Target, a histidine kinase from a Chitinophagaceae bacterium: MPTIKDLLRSKNRKLITVSSSSSIFDALKIMAEANIGCLIVLDGDHYVGMFTERDYARKIVLEGRSSDSTTVNEIMVSDIPMLNSDDTIEVCSKIMTEKTLRYLPVFENSQLVNLISQSDIIKYTIDTQKSLIAHLQDYMNLK

Starting design, a 67-residue minibinder: SSPETRRLVREMRAFMRRFGVDEEDAREYIRRLERAVERARDPGDRALLRSLIGDLREKIRRLRAAR

This is the structural model for those sequences.
């Protein structure tokens, strides 16, 4: 059973973080520059939650709030299921589907070590299927 | 139209271009925007909000056609 650890071996993206006291405006600048839809939220060095593009749309834009005067800690999500790197990709996909989540934090020894996205899982699955198909085609061709 | 409504529509359109939107989210956004139309007193505001609702409905139609 492929694990989150197996998937993360092929992922070379650093965690992008923001302070819980930062404005939403500053968080959006970080998202835009890094071309990502989820920021890890820290209070000091401690993980306290996540801020996503969905949070921005639902809690700021559609509520008519100002990004300048609202802080990340006011709208971030902190009650997200935590994954271990030894969990299977299947378990991760189930949680994302059941809880309608696109991102999950990954922990080892009570420390945040990575972030996995729905896009990461899709890419890994596609790449794995392509590799399997190519292997089977080479085997069957007997040249 | 009010500056607040112009900003909401501009930011929501920019959001949709940047991050996309799936059908479930689009339906939720439409519900919230329909309530905003009901509360709006300015005809220009109502027109802007309805145009954004139209964009979201078109997105849903395209997502369904892709299935």
């Amino acid at each position: 059973m492929p694990t989150i650890k197996d998937l993360l071996r092929s992922k070379n993206r650093k965690l992008i973080t923001v302070s819980s006291s930062s404005s939403i405006f500053d968080a959006l600048k970080i998202m835009a520059e890094a071309n990502i839809g989820c920021l890890i939220v820290l209070d000091g060095d401690h993980y306290v939650g996540m801020f996503t593009e969905r949070d921005y749309a639902r809690k700021i834009v559609l509520e008519g709030r100002s990004s300048d005067s609202t802080t990340v800690n006011e709208i971030m999500v902190s009650d997200i299921p935590m994954l271990n790197s030894d969990d299977t990709i299947e378990v991760c996909s189930k949680i994302m589907t059941e809880k309608t989540l696109r991102y999950l934090p990954v922990f080892e020894n009570s420390q945040l070590v990575n972030l996995i996205s729905q896009s990461d899982i899709i890419k890994y699955t596609i790449d794995t299927q392509k590799s399997l198909i190519a292997h089977l085609q080479d085997y069957m061709n007997l040249k | 139209s009010s500056p607040e409504t112009r900003r909401l529509v501009r930011e929501m359109r920019a959001f949709m271009r940047r991050f996309g939107v799936d059908e479930e989210d689009a339906r939720e956004y439409i519900r919230r925007l329909e309530r905003a139309v009901e509360r709006a007193r300015d005809p220009g505001d109502r027109a802007l909000l309805r145009s954004l609702i139209g964009d979201l409905r078109e997105k849903i139609r395209r997502l369904r056609a892709a299935r």

The site centres on a helical stretch of the target, where Tyr56, Ala57, Val61 and Leu62 lie among the charged Glu53, Arg54, Arg58 and Glu63. The target's Met31, Gly64 and Arg102 border it. The binder meets this surface with its first two helices and the loop between them. All structures and outcomes here are computed, not measured.

Trial 1. Would glutamine in place of the binder's Arg64 tighten or loosen the grip on the target?

Prediction: Neither, likely. This helix 3 position makes no steady target contact with either side chain. The starting sequence remains the working design, the best so far, on which each trial builds.

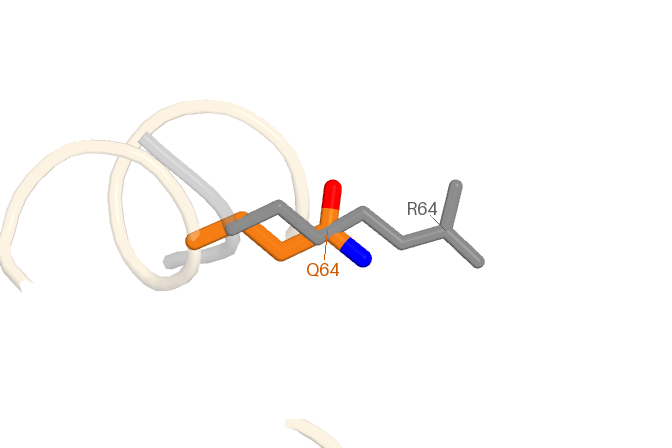
Glutamine in place of Arg64, with the old side chain gray and the new one orange; target residues, blue in close-ups, are too distant to appear. Only one of the repeated predictions is pictured each time, with dashes for its possible hydrogen bonds; the text follows the consensus of the predictions, so the two can differ.

Trial 2. If we introduce aspartate in place of Glu11, should we expect the binder to improve?

Prediction: Yes, a large improvement is expected. On helix 1, glutamate hydrogen-bonds to the target's Tyr56 and rests against its Val61. Aspartate, one carbon shorter, keeps only the Val61 contact. The binder's Leu8 also leaves target Val61, and its Arg32 leaves target Leu62. These losses do not explain the gain. Asp11 joins the working design.

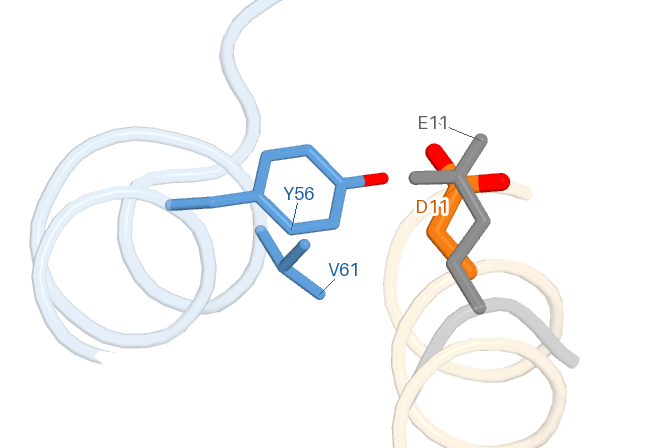
Aspartate in place of Glu11, with target Tyr56 and Val61.

Trial 3. Do lysine in place of Arg7 and tryptophan in place of Leu8 give the binder a gain in affinity?

Prediction: No, modelled affinity falls sharply. On helix 1, Arg7 hydrogen-bonds to the backbone of target Gly64, and Leu8 touches target Leu62. The variant sits differently: Lys7 has no steady partner, and Trp8 lies against the target's Thr125, Ile126, Gln129 and Ser131. The bulky ring may fit the original site poorly, but either swap could be responsible.

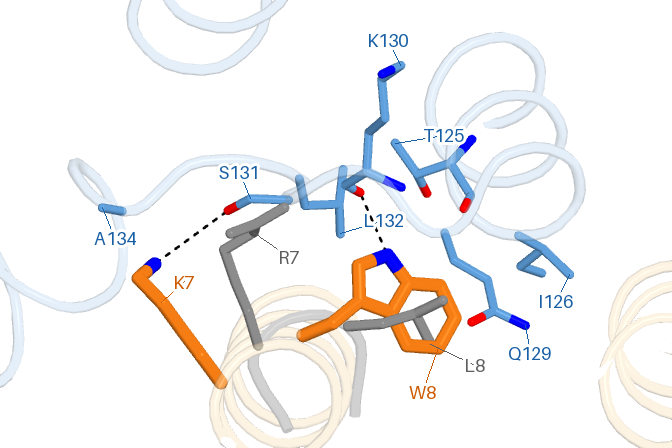
Lysine in place of Arg7 and tryptophan in place of Leu8, with target Thr125, Ile126, Gln129 and Ser131 and the old binder overlaid on the new pose.

Trial 4. What's the verdict on leucine in place of the binder's Phe19 and methionine in place of its Leu33?

Prediction: Unfavourable, with much weaker binding expected. Phe19 on helix 1 lies against target Met31 and Glu53, while Leu33 on helix 2 meets target Leu62. The variant cannot be placed reliably on the target. Both swaps preserve hydrophobic character, which suggests that shape matters at one or both positions.

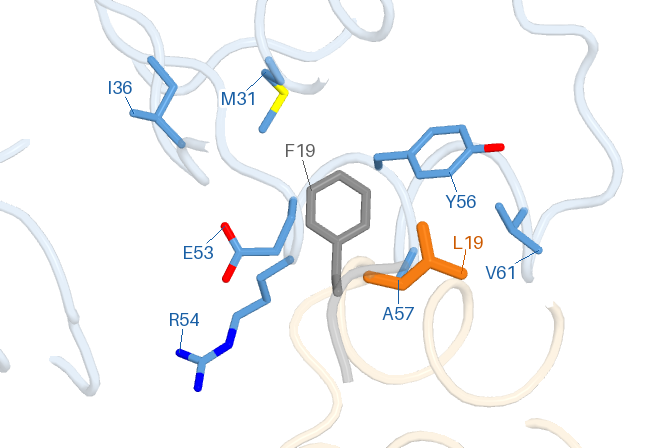
Leucine in place of Phe19, overlaid on the earlier pose near target Met31, Ile36 and Glu53.

Trial 5. Does aspartate in place of Tyr29 leave the binder holding the target better or worse than the working design?

Prediction: Far worse. Tyr29 on helix 2 covers the target's Ala57 and Leu62, and with aspartate no dependable binding arrangement emerges. A small, charged group is probably a poor match for that nonpolar patch.

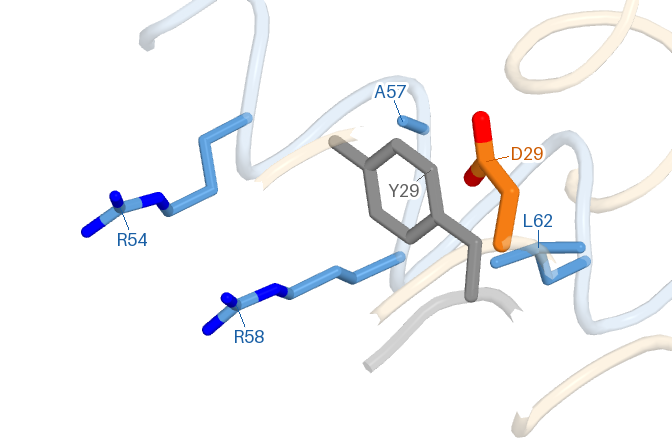
Aspartate in place of Tyr29, overlaid on the earlier pose near target Ala57 and Leu62.

Trial 6. Would threonine in place of the binder's Tyr29 tighten or loosen the grip?

Prediction: Loosen it greatly. Again the binder's placement is uncertain. Threonine is neutral, so charge alone cannot account for both results at this position. More likely, neither short side chain replaces the ring's reach across target Ala57 and Leu62.

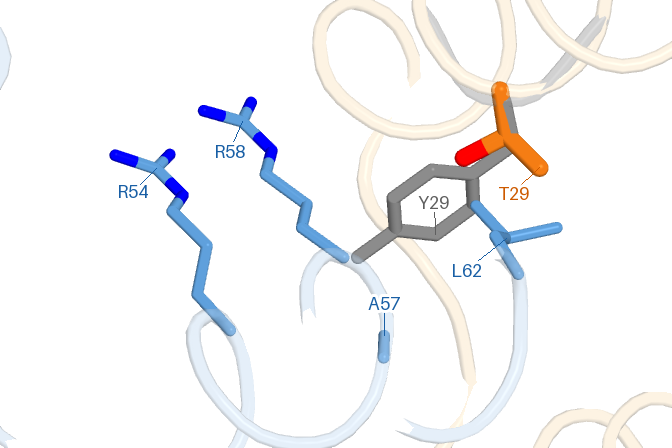
Threonine in place of Tyr29, overlaid on the earlier pose near target Ala57 and Leu62.

Trial 7. If we introduce tyrosine in place of Leu8 and methionine in place of Phe19, should the binder improve?

Prediction: No, expect a decline. The binder shifts. Its position 8 trades target Leu62 for Tyr56, Ala57 and Val61, with a hydrogen bond to the Ala57 backbone, while its position 19 moves from target Met31 and Glu53 to Ile36 and Gly37. Binder Arg7 reaches target Phe25, and binder Asp11 leaves target Val61 to bond with Tyr56. Meanwhile, binder Met12 loses target Val61 and Leu62. The new contacts may not repay that lost hydrophobic packing.

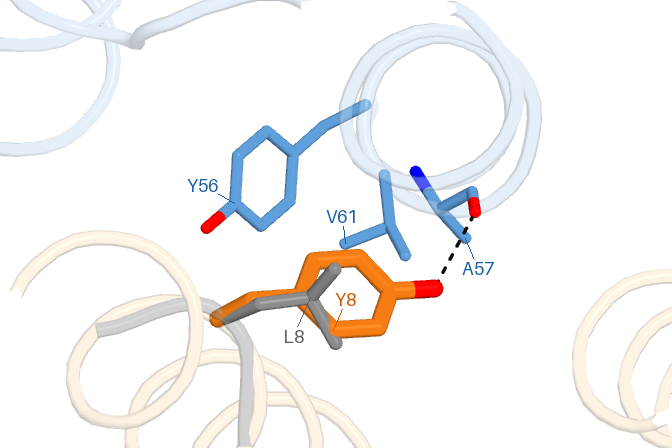
Tyrosine in place of Leu8, with target Tyr56, Ala57 and Val61 and the old binder overlaid on the new pose.

Trial 8. Is arginine in place of the binder's Glu4 a gain-of-affinity swap?

Prediction: No, computed affinity is about the same. Glu4, early in helix 1, has no lasting target contact. Arginine hydrogen-bonds to the backbone of target Glu63 and touches the neighbouring Gly64, but such contacts at the rim may be too exposed to water to add much. The working design keeps Glu4.

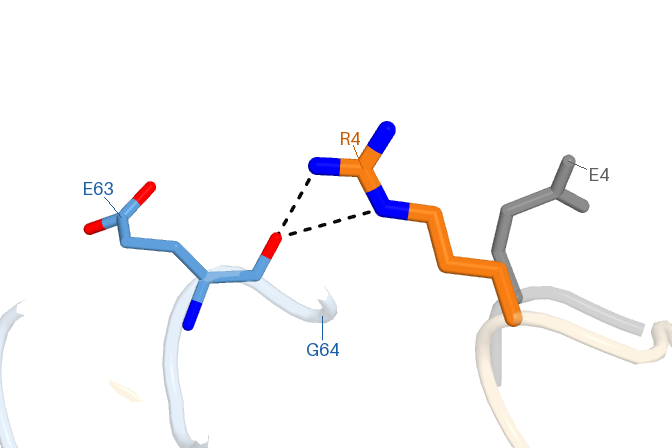
Arginine in place of Glu4, with target Glu63 and Gly64.

Trial 9. What's the verdict on isoleucine in place of the binder's Leu8 and tyrosine in place of its Phe15?

Prediction: Favourable, as modelled binding improves. On helix 1, Tyr15 keeps the ring's contacts with target Glu53, Tyr56 and Ala57 and adds a hydrogen bond to Glu53. Position 8 moves from target Leu62 to Gly64. Pairing a hydroxyl with a carboxylate is a plausible source of the gain, though the two swaps cannot be separated here. Both enter the working design.

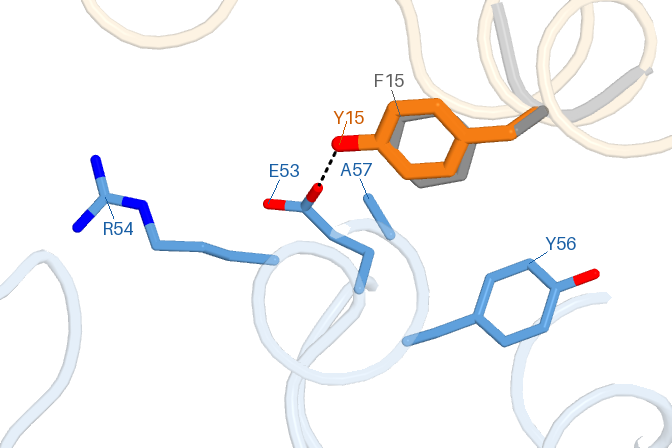
Tyrosine in place of Phe15, with target Glu53, Tyr56 and Ala57.

Trial 10. Does glutamate in place of Arg32 leave the binder better or worse than the working design?

Prediction: Worse. Arg32 on helix 2 lies against target Arg58 and Leu62 and hydrogen-bonds to the Arg58 backbone, despite the nearby positive charge. Glutamate retains only the Leu62 contact, while binder Glu28 gains a salt bridge to target Arg58. The arginine's bond and packing appear to be worth more than relief from charge repulsion.

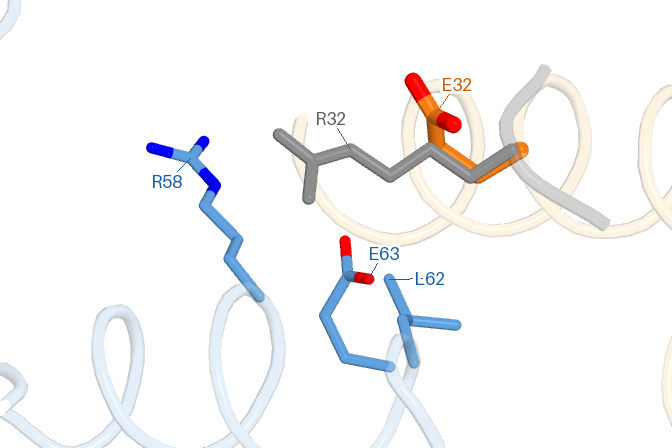
Glutamate in place of Arg32, with target Arg58, Leu62 and Glu63.

Trial 11. Would isoleucine in place of Phe19 and asparagine in place of Asp25 tighten or loosen the binder's grip?

Prediction: Loosen it by a wide margin. Asp25 on helix 2 forms salt bridges with the target's Arg54, Arg58 and Arg102. Asparagine removes that charge, and isoleucine removes the ring facing target Met31 and Glu53. Either loss could explain why the variant finds no convincing position.

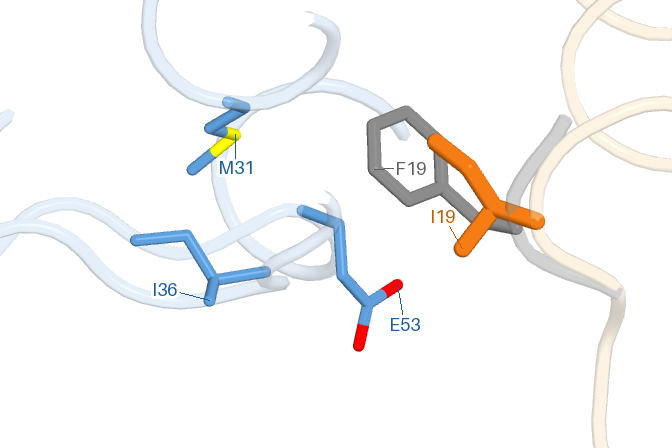
Isoleucine in place of Phe19, overlaid on the earlier pose near target Met31, Ile36 and Glu53.

Trial 12. If we introduce only alanine in place of Asp25, should we expect the binder to improve?

Prediction: No, expect a steep decline. This swap alone leaves the binder without a reliable placement. Although Asp25 sits near the target's like-charged Glu53, its attraction to the arginine cluster seems to dominate, and a methyl group offers no substitute.

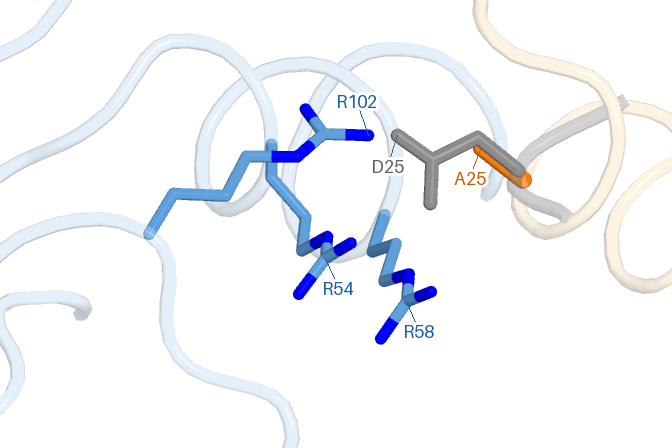
Alanine in place of Asp25, overlaid on the earlier pose near target Arg54, Arg58 and Arg102.

Trial 13. Is histidine in place of the binder's Arg7 a gain-of-affinity swap?

Prediction: No, it reduces the expected affinity. In the working design, Arg7 extends from helix 1 to the target's loop residue Gly64. Histidine holds no steady contact, perhaps because it is too short to span the gap.

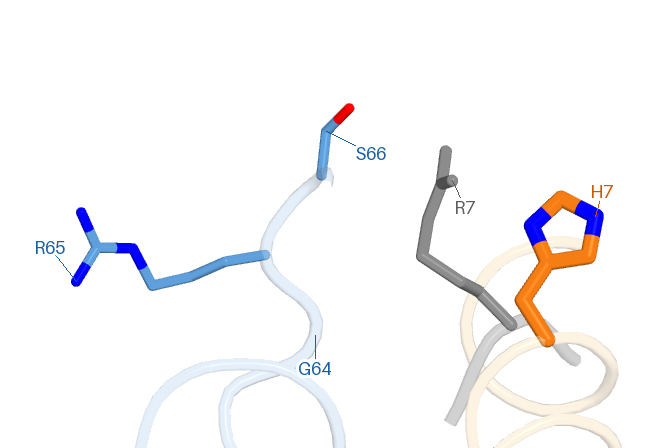
Histidine in place of Arg7, with target Gly64, Arg65 and Ser66.

Trial 14. What's the verdict on leucine in place of the binder's Met12 and phenylalanine in place of its Tyr15?

Prediction: Unfavourable, with far weaker modelled binding. Met12 on helix 1 spans target Val61 and Leu62, whereas the branched leucine reaches only Val61. Phe15 preserves the ring contacts but loses the hydrogen bond to target Glu53. Both losses may contribute, and a new salt bridge from binder Arg32 to target Glu63 does not make up for them.

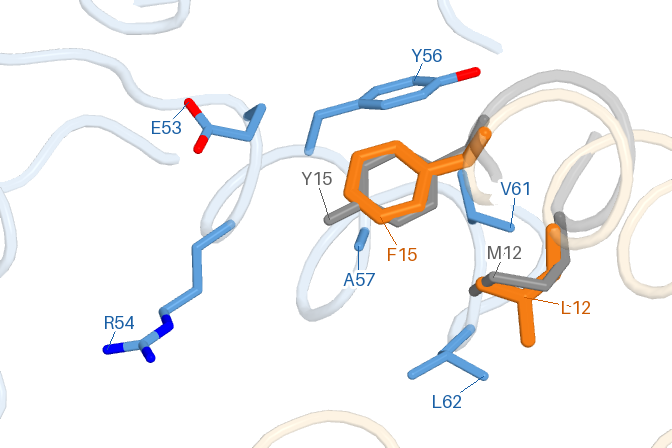
Leucine in place of Met12 and phenylalanine in place of Tyr15, with target Glu53, Tyr56, Val61 and Leu62.

Trial 15. Does leucine in place of Glu4 leave the binder better or worse than the working design?

Prediction: Neither; computed binding looks about equal. Glu4 only grazes target Glu63 and Gly64, and leucine settles against Gly64. As with arginine, extra contact at this edge seems to count for little, so Glu4 stays.

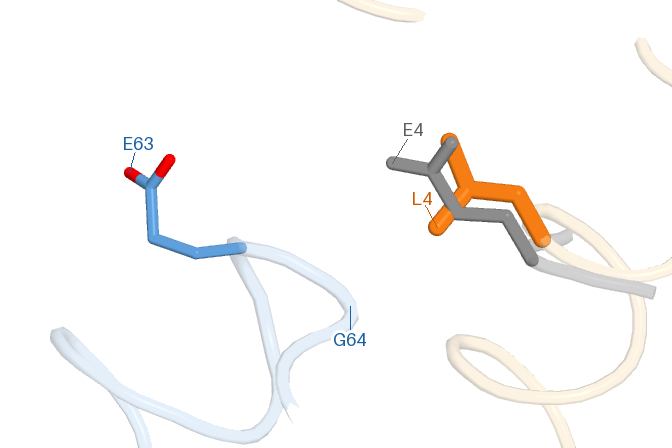
Leucine in place of Glu4, with target Glu63 and Gly64.

Trial 16. Would leucine in place of the binder's Phe19, on its own, tighten or loosen the grip?

Prediction: Loosen it severely. No trustworthy bound arrangement remains, so this swap is enough to reproduce the outcome of trial 4. The broad, flat ring probably fits against target Met31 and Glu53 in a way leucine cannot.

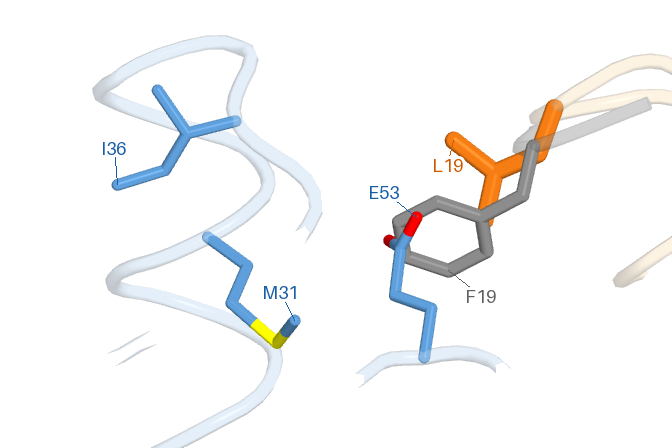
Leucine in place of Phe19, with target Met31, Ile36 and Glu53.

Trial 17. If we introduce alanine in place of Ile8 and tyrosine in place of Leu33, should the binder improve?

Prediction: No, expect a large decline. Position 8 gives up target Gly64 and merely brushes Val61. Tyr33 still meets target Leu62, but binder Tyr29 loses target Ala57, and binder Arg32 exchanges its hold on target Arg58 for a salt bridge to Glu63. The larger ring may disturb its helix 2 neighbours, although the smaller Ala8 could also be at fault.

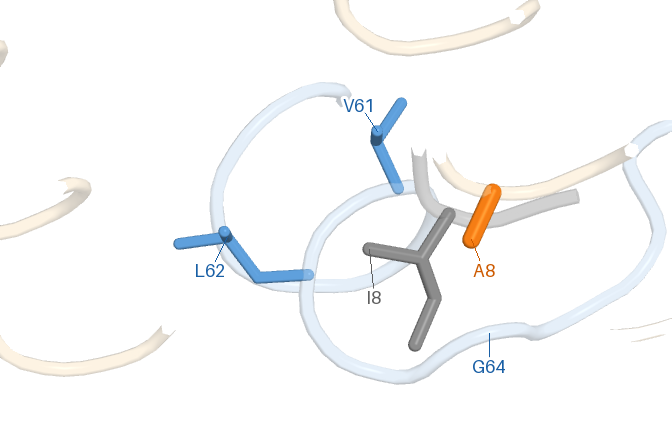
Alanine in place of Ile8, with target Val61, Leu62 and Gly64.

Trial 18. Is valine in place of the binder's Leu52 a gain-of-affinity swap?

Prediction: Yes, modelled affinity improves. Neither side chain at this helix 3 position steadily touches the target, so the contacts offer no explanation. An indirect effect on how the binder's helices sit together is possible. Val52 is carried forward.

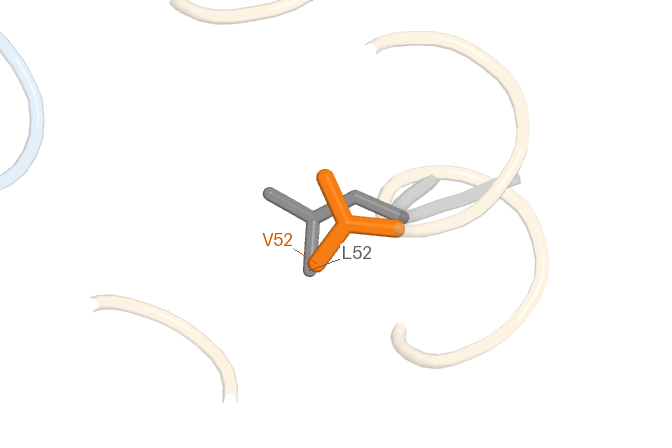
Valine in place of Leu52, with no target residue near enough to draw.

The best design overall combines Ile8, Asp11, Tyr15 and Val52. It is predicted to bind far better than the starting design, with a confidently modelled interface.

Final sequence: SSPETRRIVRDMRAYMRRFGVDEEDAREYIRRLERAVERARDPGDRALLRSVIGDLREKIRRLRAAR

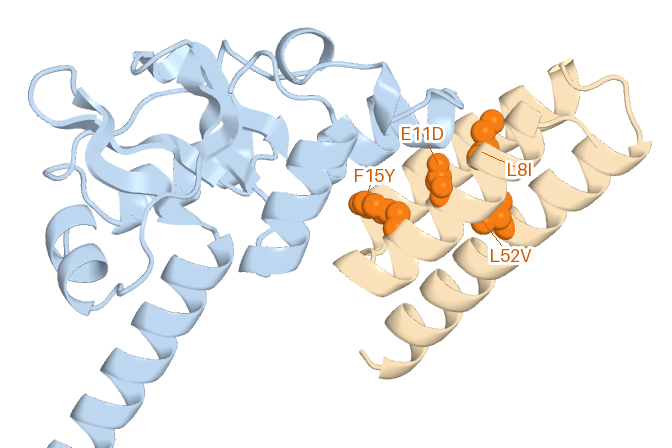
The final complex, with the target pale blue, the binder pale orange and side chains that differ from the start as orange spheres.

The predictions favour a binder that meets the target's Arg54, Arg58 and Arg102 with a negative charge at position 25 and covers the adjacent surface with aromatic rings. Binder Phe19 lies against target Met31 and Glu53, and binder Tyr29 against target Ala57 and Leu62. Long arginines at binder positions 7 and 32 suit the target backbone at Gly64 and Arg58. The binder's hydrogen-bonding Tyr15, flexible Met12 and aliphatic Ile8 and Leu33 also appear suitable, though that evidence comes only from paired swaps. The shorter Asp11 and Val52 are favoured for reasons the contacts leave open, while position 4 tolerates acidic, basic and nonpolar side chains.

The predictions argue against replacing the rings at binder positions 19 and 29, removing the carboxylate at 25 or reversing the charge at 32. They also caution against judging a swap by added contacts alone, since several variants gain contacts without any gain in predicted binding.